The target is a DUF3291 domain-containing protein: MNKFHLAQVNIAKMLGSFNDPVMKPFFDNVERMNAIADSSPGFVWRLKDEDKEEATHLFKEDNLIINLSVWESPKDLFNYTYHSGHIEVFKRKKEWFSKLKMLHMAFWYIPEHTKPSIKEAHNRLMYINAYGETPYAFNFKNIFSAEDALDYKPITQ

The starting nanobody, numbered sequentially along its chain: QVQLQESGGGLVQAGGSLRLSCVASGRTVEDNVMVWFRQAPGKERKFVAAIFGKNIFYAESVKGRFTISRDNAKNTVHLQMNSLKPEDTAVYYCHSSDEDFEDEYWGKGTQVTVSS

In silico complex, binder last:
Amino acid sequence: MNKFHLAQVNIAKMLGSFNDPVMKPFFDNVERMNAIADSSPGFVWRLKDEDKEEATHLFKEDNLIINLSVWESPKDLFNYTYHSGHIEVFKRKKEWFSKLKMLHMAFWYIPEHTKPSIKEAHNRLMYINAYGETPYAFNFKNIFSAEDALDYKPITQ
Amino acid sequence: QVQLQESGGGLVQAGGSLRLSCVASGRTVEDNVMVWFRQAPGKERKFVAAIFGKNIFYAESVKGRFTISRDNAKNTVHLQMNSLKPEDTAVYYCHSSDEDFEDEYWGKGTQVTVSS
């Protein structure tokens, strides 16, 4: 029996560059947020910051933060999302990030022991924005099973 | 403007039940993430239950005792709390966000007190 994990991407556009004083309180909290995720039940992997140059190129956006992570299940990701420490930081997001005119979060299944790429994450985000929630790219509004994803044929354009 | 109004809190003996309601305006409960949090004195605000689309999630400490539900016609979310324990004593907050966890709103809270 093949096992699958859940990949998750979300993007955010900063109001200023990494060095802008407006961003300092957010970055002061990044280590703590990462520690909460790393110690959460079902956490598997997260993308480290040094890959941001590729994200900027693919999304054609300066000042973009990409969060890419892998979890054992949608339930494990949900529990992390509503952890009090994570909620505390995200209550202040308007201080640091502009409002995007698109869906900025997507989930999809990957085989265990694999890692998603930023290119894959970009494709999944574009797909959910084009077609809504499908087994190829979804969010908490419509959670699909790994079996649904195996049976699904994505539209290629 | 989005507003969330909780009601149904009160004083109850251990083992009793309460039903909380959160009436939303300015957005539909059907199309948004609706969440109950609680905050005991001197403690962090903690997740209790959420409903979004077809999905329902519970904190482990309340699973089997609490039931979240949605009445789309009345634009209301409910939390049925059974088998209440003194450790369930807290202010209960209704919370809402969109599917990207943006446009978050909080209610003012309703006090639940469970006596032993």
């Amino acid at each position: 029996m093949n096992k699958f994990h859940l990949a998750q991407v979300n993007i955010a556009k900063m109001l200023g560059s990494f060095n802008d004083p407006v961003m300092k309180p957010f970055f002061d909290n990044v280590e703590r947020m990462n520690a909460i995720a790393d110690s959460s039940p079902g956490f598997v992997w997260r993308l480290k910051d040094e890959d941001k140059e590729e994200a900027t190129h693919l999304f054609k956006e300066d000042n973009l933060i990409i969060n890419l992570s892998v979890w054992e299940s949608p339930k494990d990701l949900f529990n992390y999302t509503y952890h009090s420490g994570h909620i505390e930081v995200f209550k202040r997001k308007k201080e640091w990030f502009s409002k995007l005119k698109m869906l900025h979060m997507a989930f999809w299944y990957i085989p265990e022991h694999t890692k998603p790429s930023i290119k894959e994450a970009h494709n999944r985000l574009m797909y959910i924005n084009a077609y809504g929630e499908t087994p190829y790219a979804f969010n908490f509004k419509n959670i699909f099973s790994a079996e649904d994803a195996l049976d699904y044929k994505p539209i290629t354009q | 403007q989005v507003q969330l109004q909780e009601s149904g809190g009160g004083l109850v003996q251990a083992g009793g039940s309460l039903r909380l309601s959160c009436v939303a305006s300015g957005r539909t409960v059907e199309d948004n993430v609706m969440v109950w949090f609680r905050q005991a004195p001197g403690k962090e605000r903690k997740f209790v239950a959420a409903i979004f689309g077809k999905n329902i999630f519970y904190a482990e400490s309340v699973k089997g005792r609490f039931t979240i539900s949605r009445d789309n016609a009345k634009n209301t979310v409910h939390l049925q709390m059974n088998s209440l324990k003194p450790e369930d004593t807290a202010v209960y907050y209704c919370h809402s966000s969109d599917e990207d966890f943006e446009d978050e709103y909080w209610g003012k809270g309703t006090q639940v007190t469970v006596s032993s």

All structures and binding effects here are computed predictions, not experimental findings.

Is the nanobody a worse binder than the starting design, our first reference, after F to Q at position 52, N to Y at position 55 and D to F at position 100?

Prediction: Yes, it is expected to bind far worse. In the reference, binder F52 rests against target F140 and K141, and binder N55 hydrogen-bonds to their backbone. In CDR3, D100 hydrogen-bonds to target H104 and M105. The variant cannot be placed reliably, so its contacts are unknown, and no single mutation can be blamed.

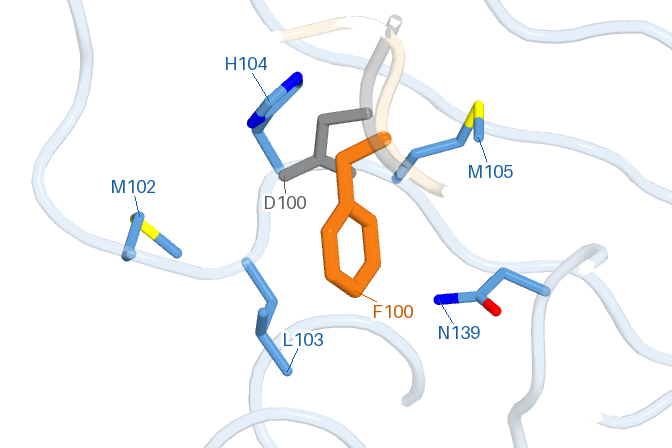
D to F at position 100 near target L103, H104 and M105, with the old side chain gray, the new one orange and target residues blue. Each close-up shows one of several predicted models, with close polar atoms joined by dashes; the discussion ignores those that don't recur across predictions.

What does A to M at position 50 do to complex formation?

Prediction: Complex formation is predicted to be disfavored. This CDR2 alanine sits against F78 on a target helix, and methionine reaches no additional partner. The contacts do not explain the loss, though the longer side chain may be crowded.

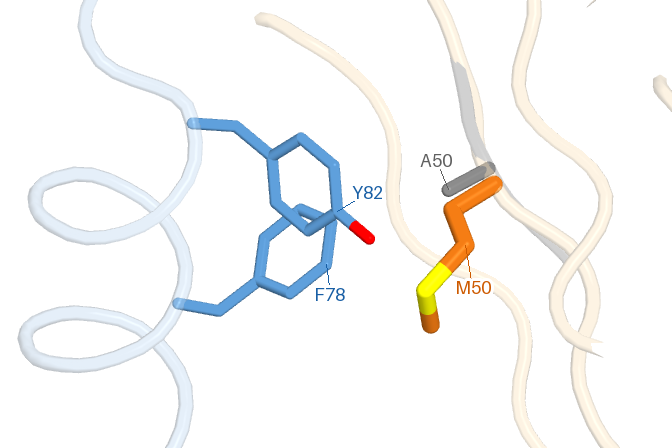
A to M at position 50, beside target F78 and Y82.

Is binding stronger or weaker with F to G at position 52, N to H at position 55 and D to E at position 100?

Prediction: Much weaker, in the model. Glycine removes the ring that meets target F140 and K141, while the other mutations reshape side chains that hydrogen-bond to the target's backbone. Such bonds are sensitive to geometry, but without a trustworthy structure the cause stays open.

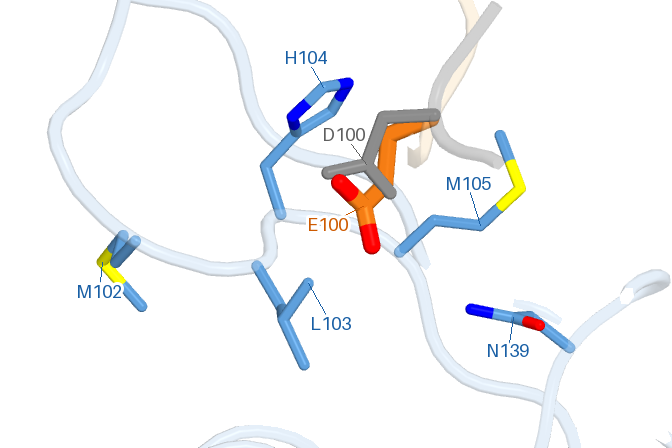
D to E at position 100, near target L103, H104 and M105.

How does the binder fare with G to Y at position 53, E to S at position 102 and D to K at position 103?

Prediction: It probably underperforms the reference. The CDR2 tyrosine gains packing against target K141, but in CDR3 the serine only grazes target K93 and H104, and the salt bridge to target K99 disappears. Trading acids for positive charge beside target lysines is a plausible cost, though the mutations are not tested separately.

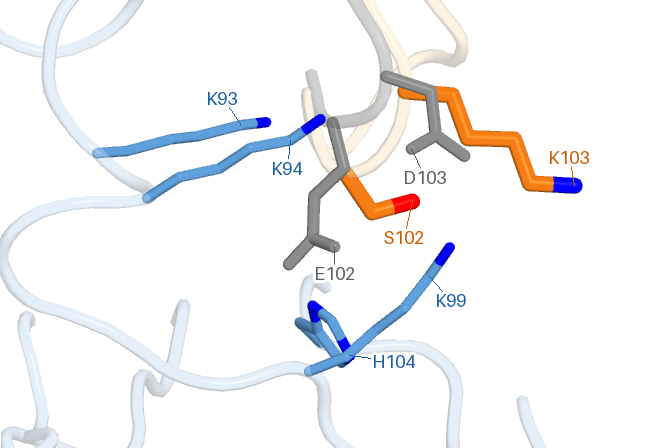
E to S at position 102 and D to K at position 103, with target K93, K94, K99 and H104.

Does F to R at position 101 make a worse binder than the reference?

Prediction: No, modelled binding is about the same. This CDR3 phenylalanine nestles among target T81, Y82, M105 and F140. Arginine lies against target T81 and F90 and hydrogen-bonds to H86 and the T81 backbone, which may make up for the missing ring.

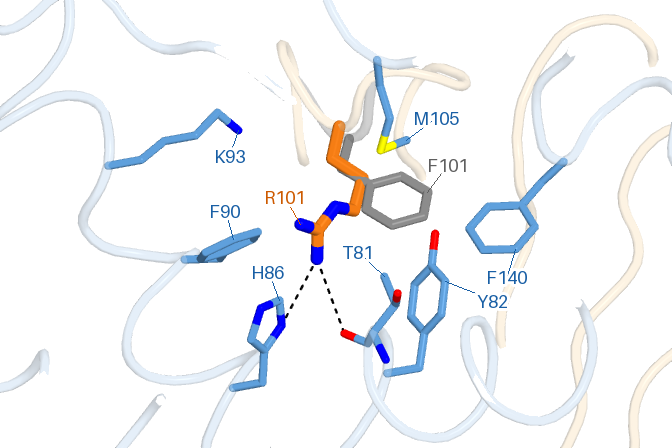
F to R at position 101, among target T81, Y82, H86 and F90.

How does G in this spot, F to G at position 101, affect complex formation?

Prediction: The complex is predicted to be disfavored. Glycine keeps the backbone hydrogen bond to target K93 but gives up all the ring's packing. Together with the arginine trial, this suggests that the site needs a substantial side chain, though not necessarily an aromatic one.

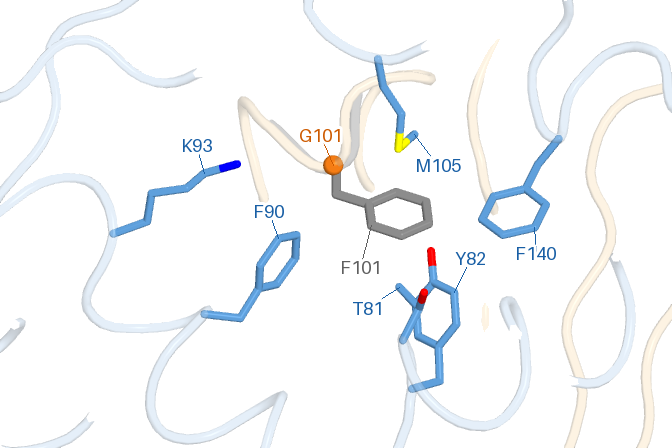
F to G at position 101, among target T81, Y82, M105 and F140.

Which word fits binding after E to W at position 102: stronger or weaker?

Prediction: Stronger, as computed, and this variant becomes the reference. The CDR3 glutamate touches target K93 and hydrogen-bonds to H104. Tryptophan leaves the histidine and spreads across target K93, K94, F97, S98 and K99, with its backbone bonding to K93. Its broad ring probably suits both the phenylalanine and the lysines' hydrocarbon stems. Elsewhere, binder E60 and E99 gain salt bridges to target K75 and K141.

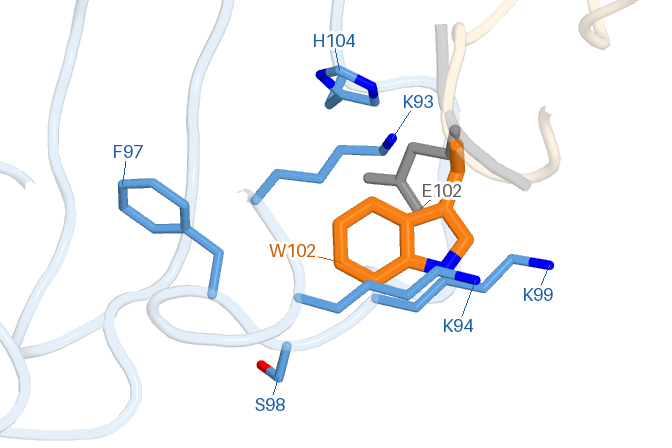
E to W at position 102, with target K93, K94, F97, S98 and K99.

How does D to M at position 100 compare with the reference?

Prediction: It probably matches the reference. Packing shifts from target L103 and H104 to M102 and L103, while the binder's backbone keeps its hydrogen bond to H104. The greasier side chain brings no net gain, perhaps because neighboring binder E99 loses contacts.

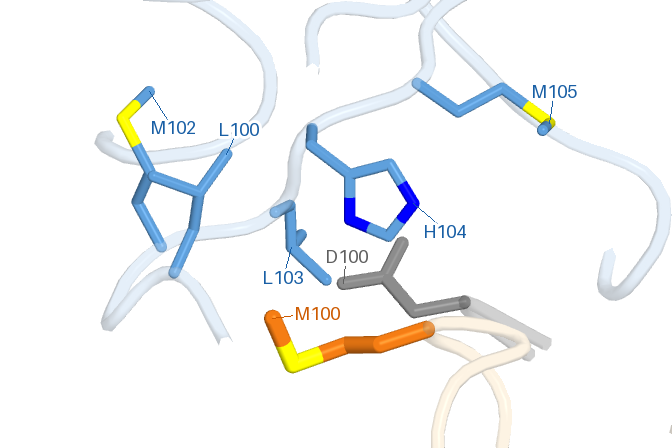
D to M at position 100, near target M102, L103 and H104.

Is the nanobody a worse binder after D to Y at position 100?

Prediction: No, it is expected to bind about as well. Like aspartate, tyrosine leans on target L103 and H104 and bonds to H104 through its backbone. That bond needs no particular side chain, which may explain the tolerance.

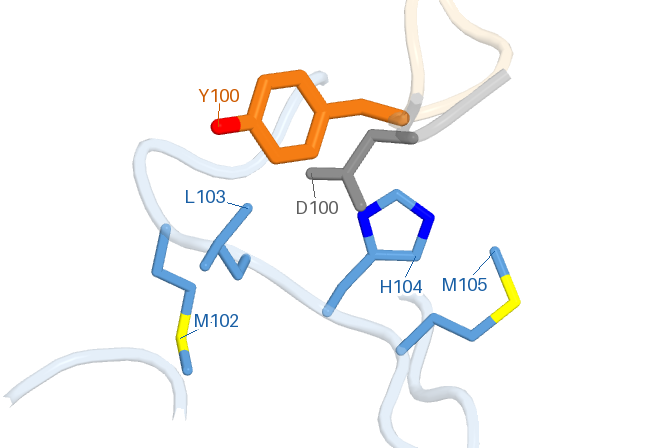
D to Y at position 100, beside target L103 and H104.

What happens to complex formation with F to Y at position 52, D to V at position 100 and D to G at position 103?

Prediction: It is predicted to be strongly disfavored. Tyrosine preserves the packing against target F140 and K141, but valine loses the backbone bond to target H104 and glycine gives up the salt bridge to target K99. Binder W102 also loses its bond to target K93. CDR3 may be loosening as a whole, though no one mutation is isolated as the cause.

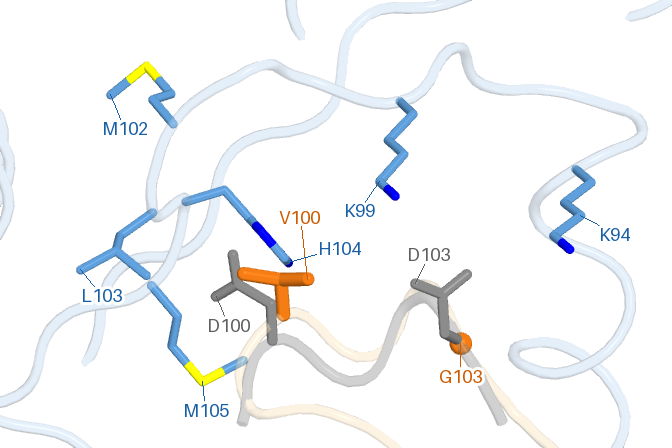
D to V at position 100 and D to G at position 103, with target K99, L103 and H104.

Stronger or weaker: how is binding after E to Q at position 104?

Prediction: Stronger in the model, and the mutation joins W102 in the reference. This CDR3 position exchanges a salt bridge with target K93 for a hydrogen bond to the backbone of target I87. Glutamine's amide can donate to a backbone carbonyl, which glutamate cannot. That may be the advantage, although contacts also shift elsewhere, with binder V33 reaching target Y82.

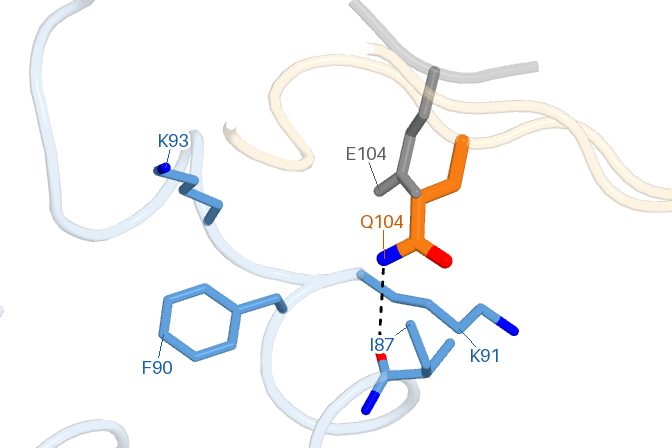
E to Q at position 104, near target I87, F90, K91 and K93.

How does the binder perform with F to N at position 52, G to R at position 53 and K to R at position 54?

Prediction: It probably outperforms the reference, and all three CDR2 mutations are carried forward. Asparagine replaces ring packing on target F140 with a hydrogen bond to its backbone. Binder positions 53 and 54 previously only brush target K141. Now R53 pairs with it backbone to backbone and touches target N142, while R54 lies along target N142 and F144 and forms a salt bridge with D148. The loop seems to fit this stretch more fully, but the credit belongs to the set.

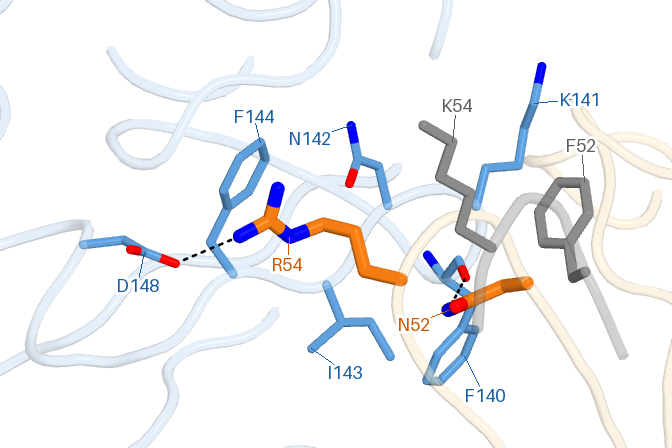
F to N at position 52 and K to R at position 54, with target F140 through F144 and D148.

Does D to N at position 100 leave the binder worse than the reference?

Prediction: No, computed binding is about equal. In this reference, the aspartate touches target H104 and its backbone bonds to target K93. Asparagine keeps both and adds hydrogen bonds to the backbone of target M102 and H104. These may simply replace bonds to water.

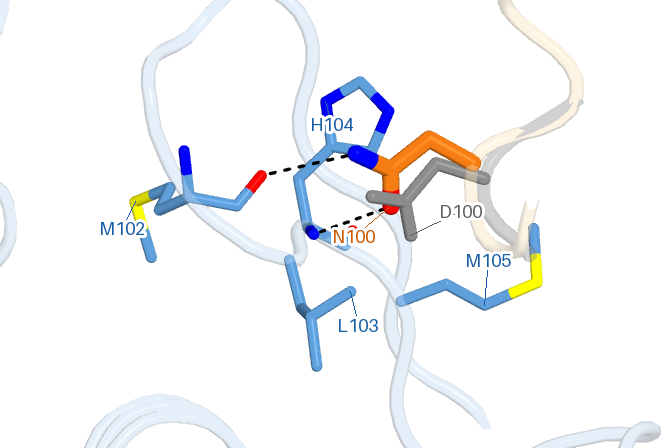
D to N at position 100, beside target M102, L103 and H104.

What is the effect of D to K at position 31 on complex formation?

Prediction: It is predicted to leave complex formation unaffected. This CDR1 residue loses its backbone hydrogen bond to target K141 and is left hardly in contact. Binder E99 gains a salt bridge to the same lysine, possibly compensating.

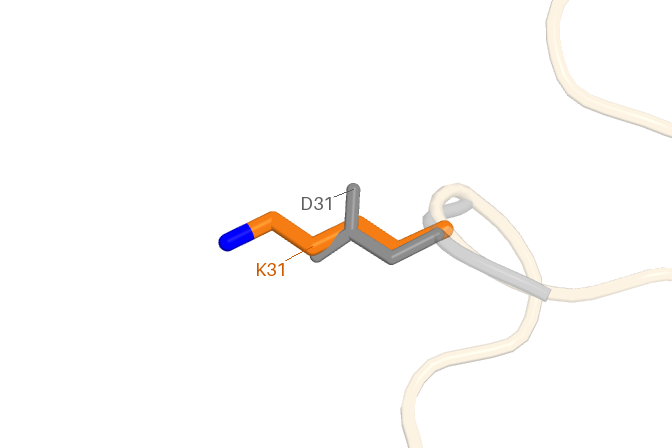
D to K at position 31, with no target residue close enough to draw.

Is binding stronger or weaker after R to K at position 54?

Prediction: Neither; it is modelled as about equal. Lysine gives up the salt bridge to target D148 and the packing on F144, but hydrogen-bonds to target N142 and the I143 backbone. The earlier CDR2 gain therefore seems not to require arginine here, though the reference keeps it.

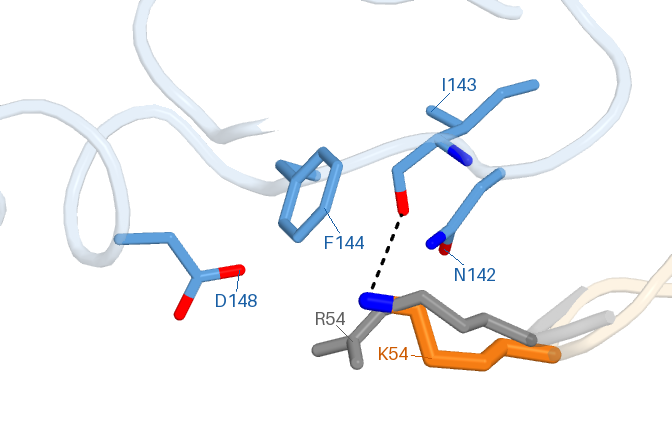
R to K at position 54, near target N142, I143, F144 and D148.

How does S to G at position 97 measure up against the reference?

Prediction: It probably performs just as well. Neither residue makes lasting contact with the target from this CDR3 position, so there appears to be little to lose.

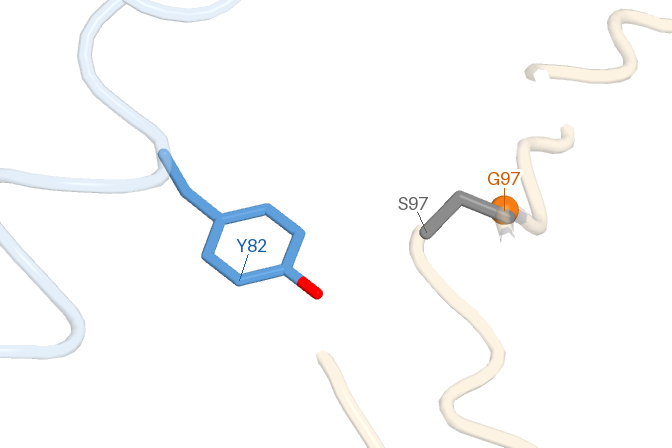
S to G at position 97, with target Y82.

Is the nanobody a worse binder after A to R at position 50?

Prediction: Yes, it is expected to bind far worse. Arginine keeps alanine's contact with target F78, reaches Y82 and hydrogen-bonds to the F140 backbone, while binder R53 slips off target N142. Since methionine also does poorly here, crowding is a reasonable inference, perhaps compounded by the cost of burying a charge.

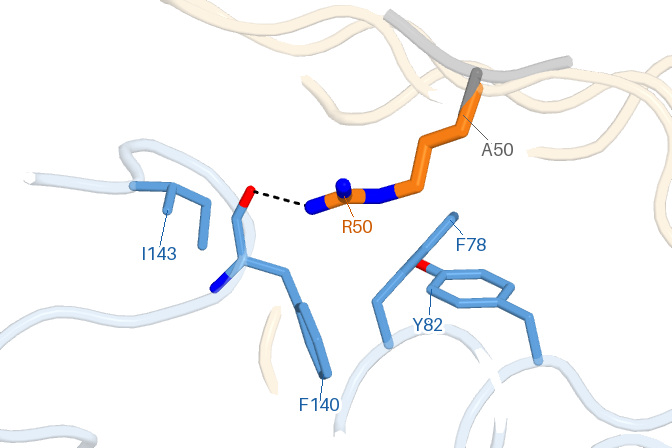
A to R at position 50, among target F78, Y82, F140 and I143.

The best design carries N52, R53, R54, W102 and Q104, and is predicted to bind far better than the start, in a confidently modelled complex: QVQLQESGGGLVQAGGSLRLSCVASGRTVEDNVMVWFRQAPGKERKFVAAINRRNIFYAESVKGRFTISRDNAKNTVHLQMNSLKPEDTAVYYCHSSDEDFWDQYWGKGTQVTVSS

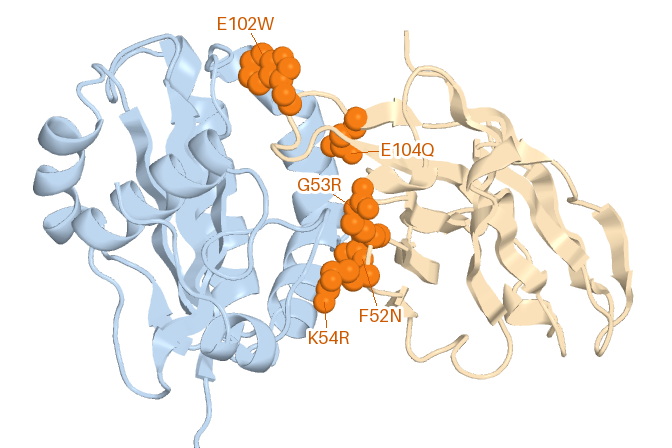
The whole final complex, with the target pale blue, the binder pale orange and side chains that differ from the start as orange spheres.

The predictions favor a binder that covers the target's helical F78 and Y82 with hydrophobic residues, here V35, F37, F47, A50 and F57. Binder position 50 does best small, while 101 needs bulk, from phenylalanine or arginine. Further along CDR3, they favor tryptophan at 102 against the target's lysine-rich stretch from K93 to K99, and a neutral amide at 104 facing the backbone of target I87. An acid at binder position 103 looks worth keeping, although it is only ever replaced alongside other mutations.

In CDR2, the favored combination is N52 and R53 bonding to the backbone of target F140 and K141, with arginine or lysine at 54. Binder positions 31, 97 and 100 tolerate the single mutations tried. The predictions argue against long side chains at 50, glycine at 101, and assuming that extra contacts always make a better binder.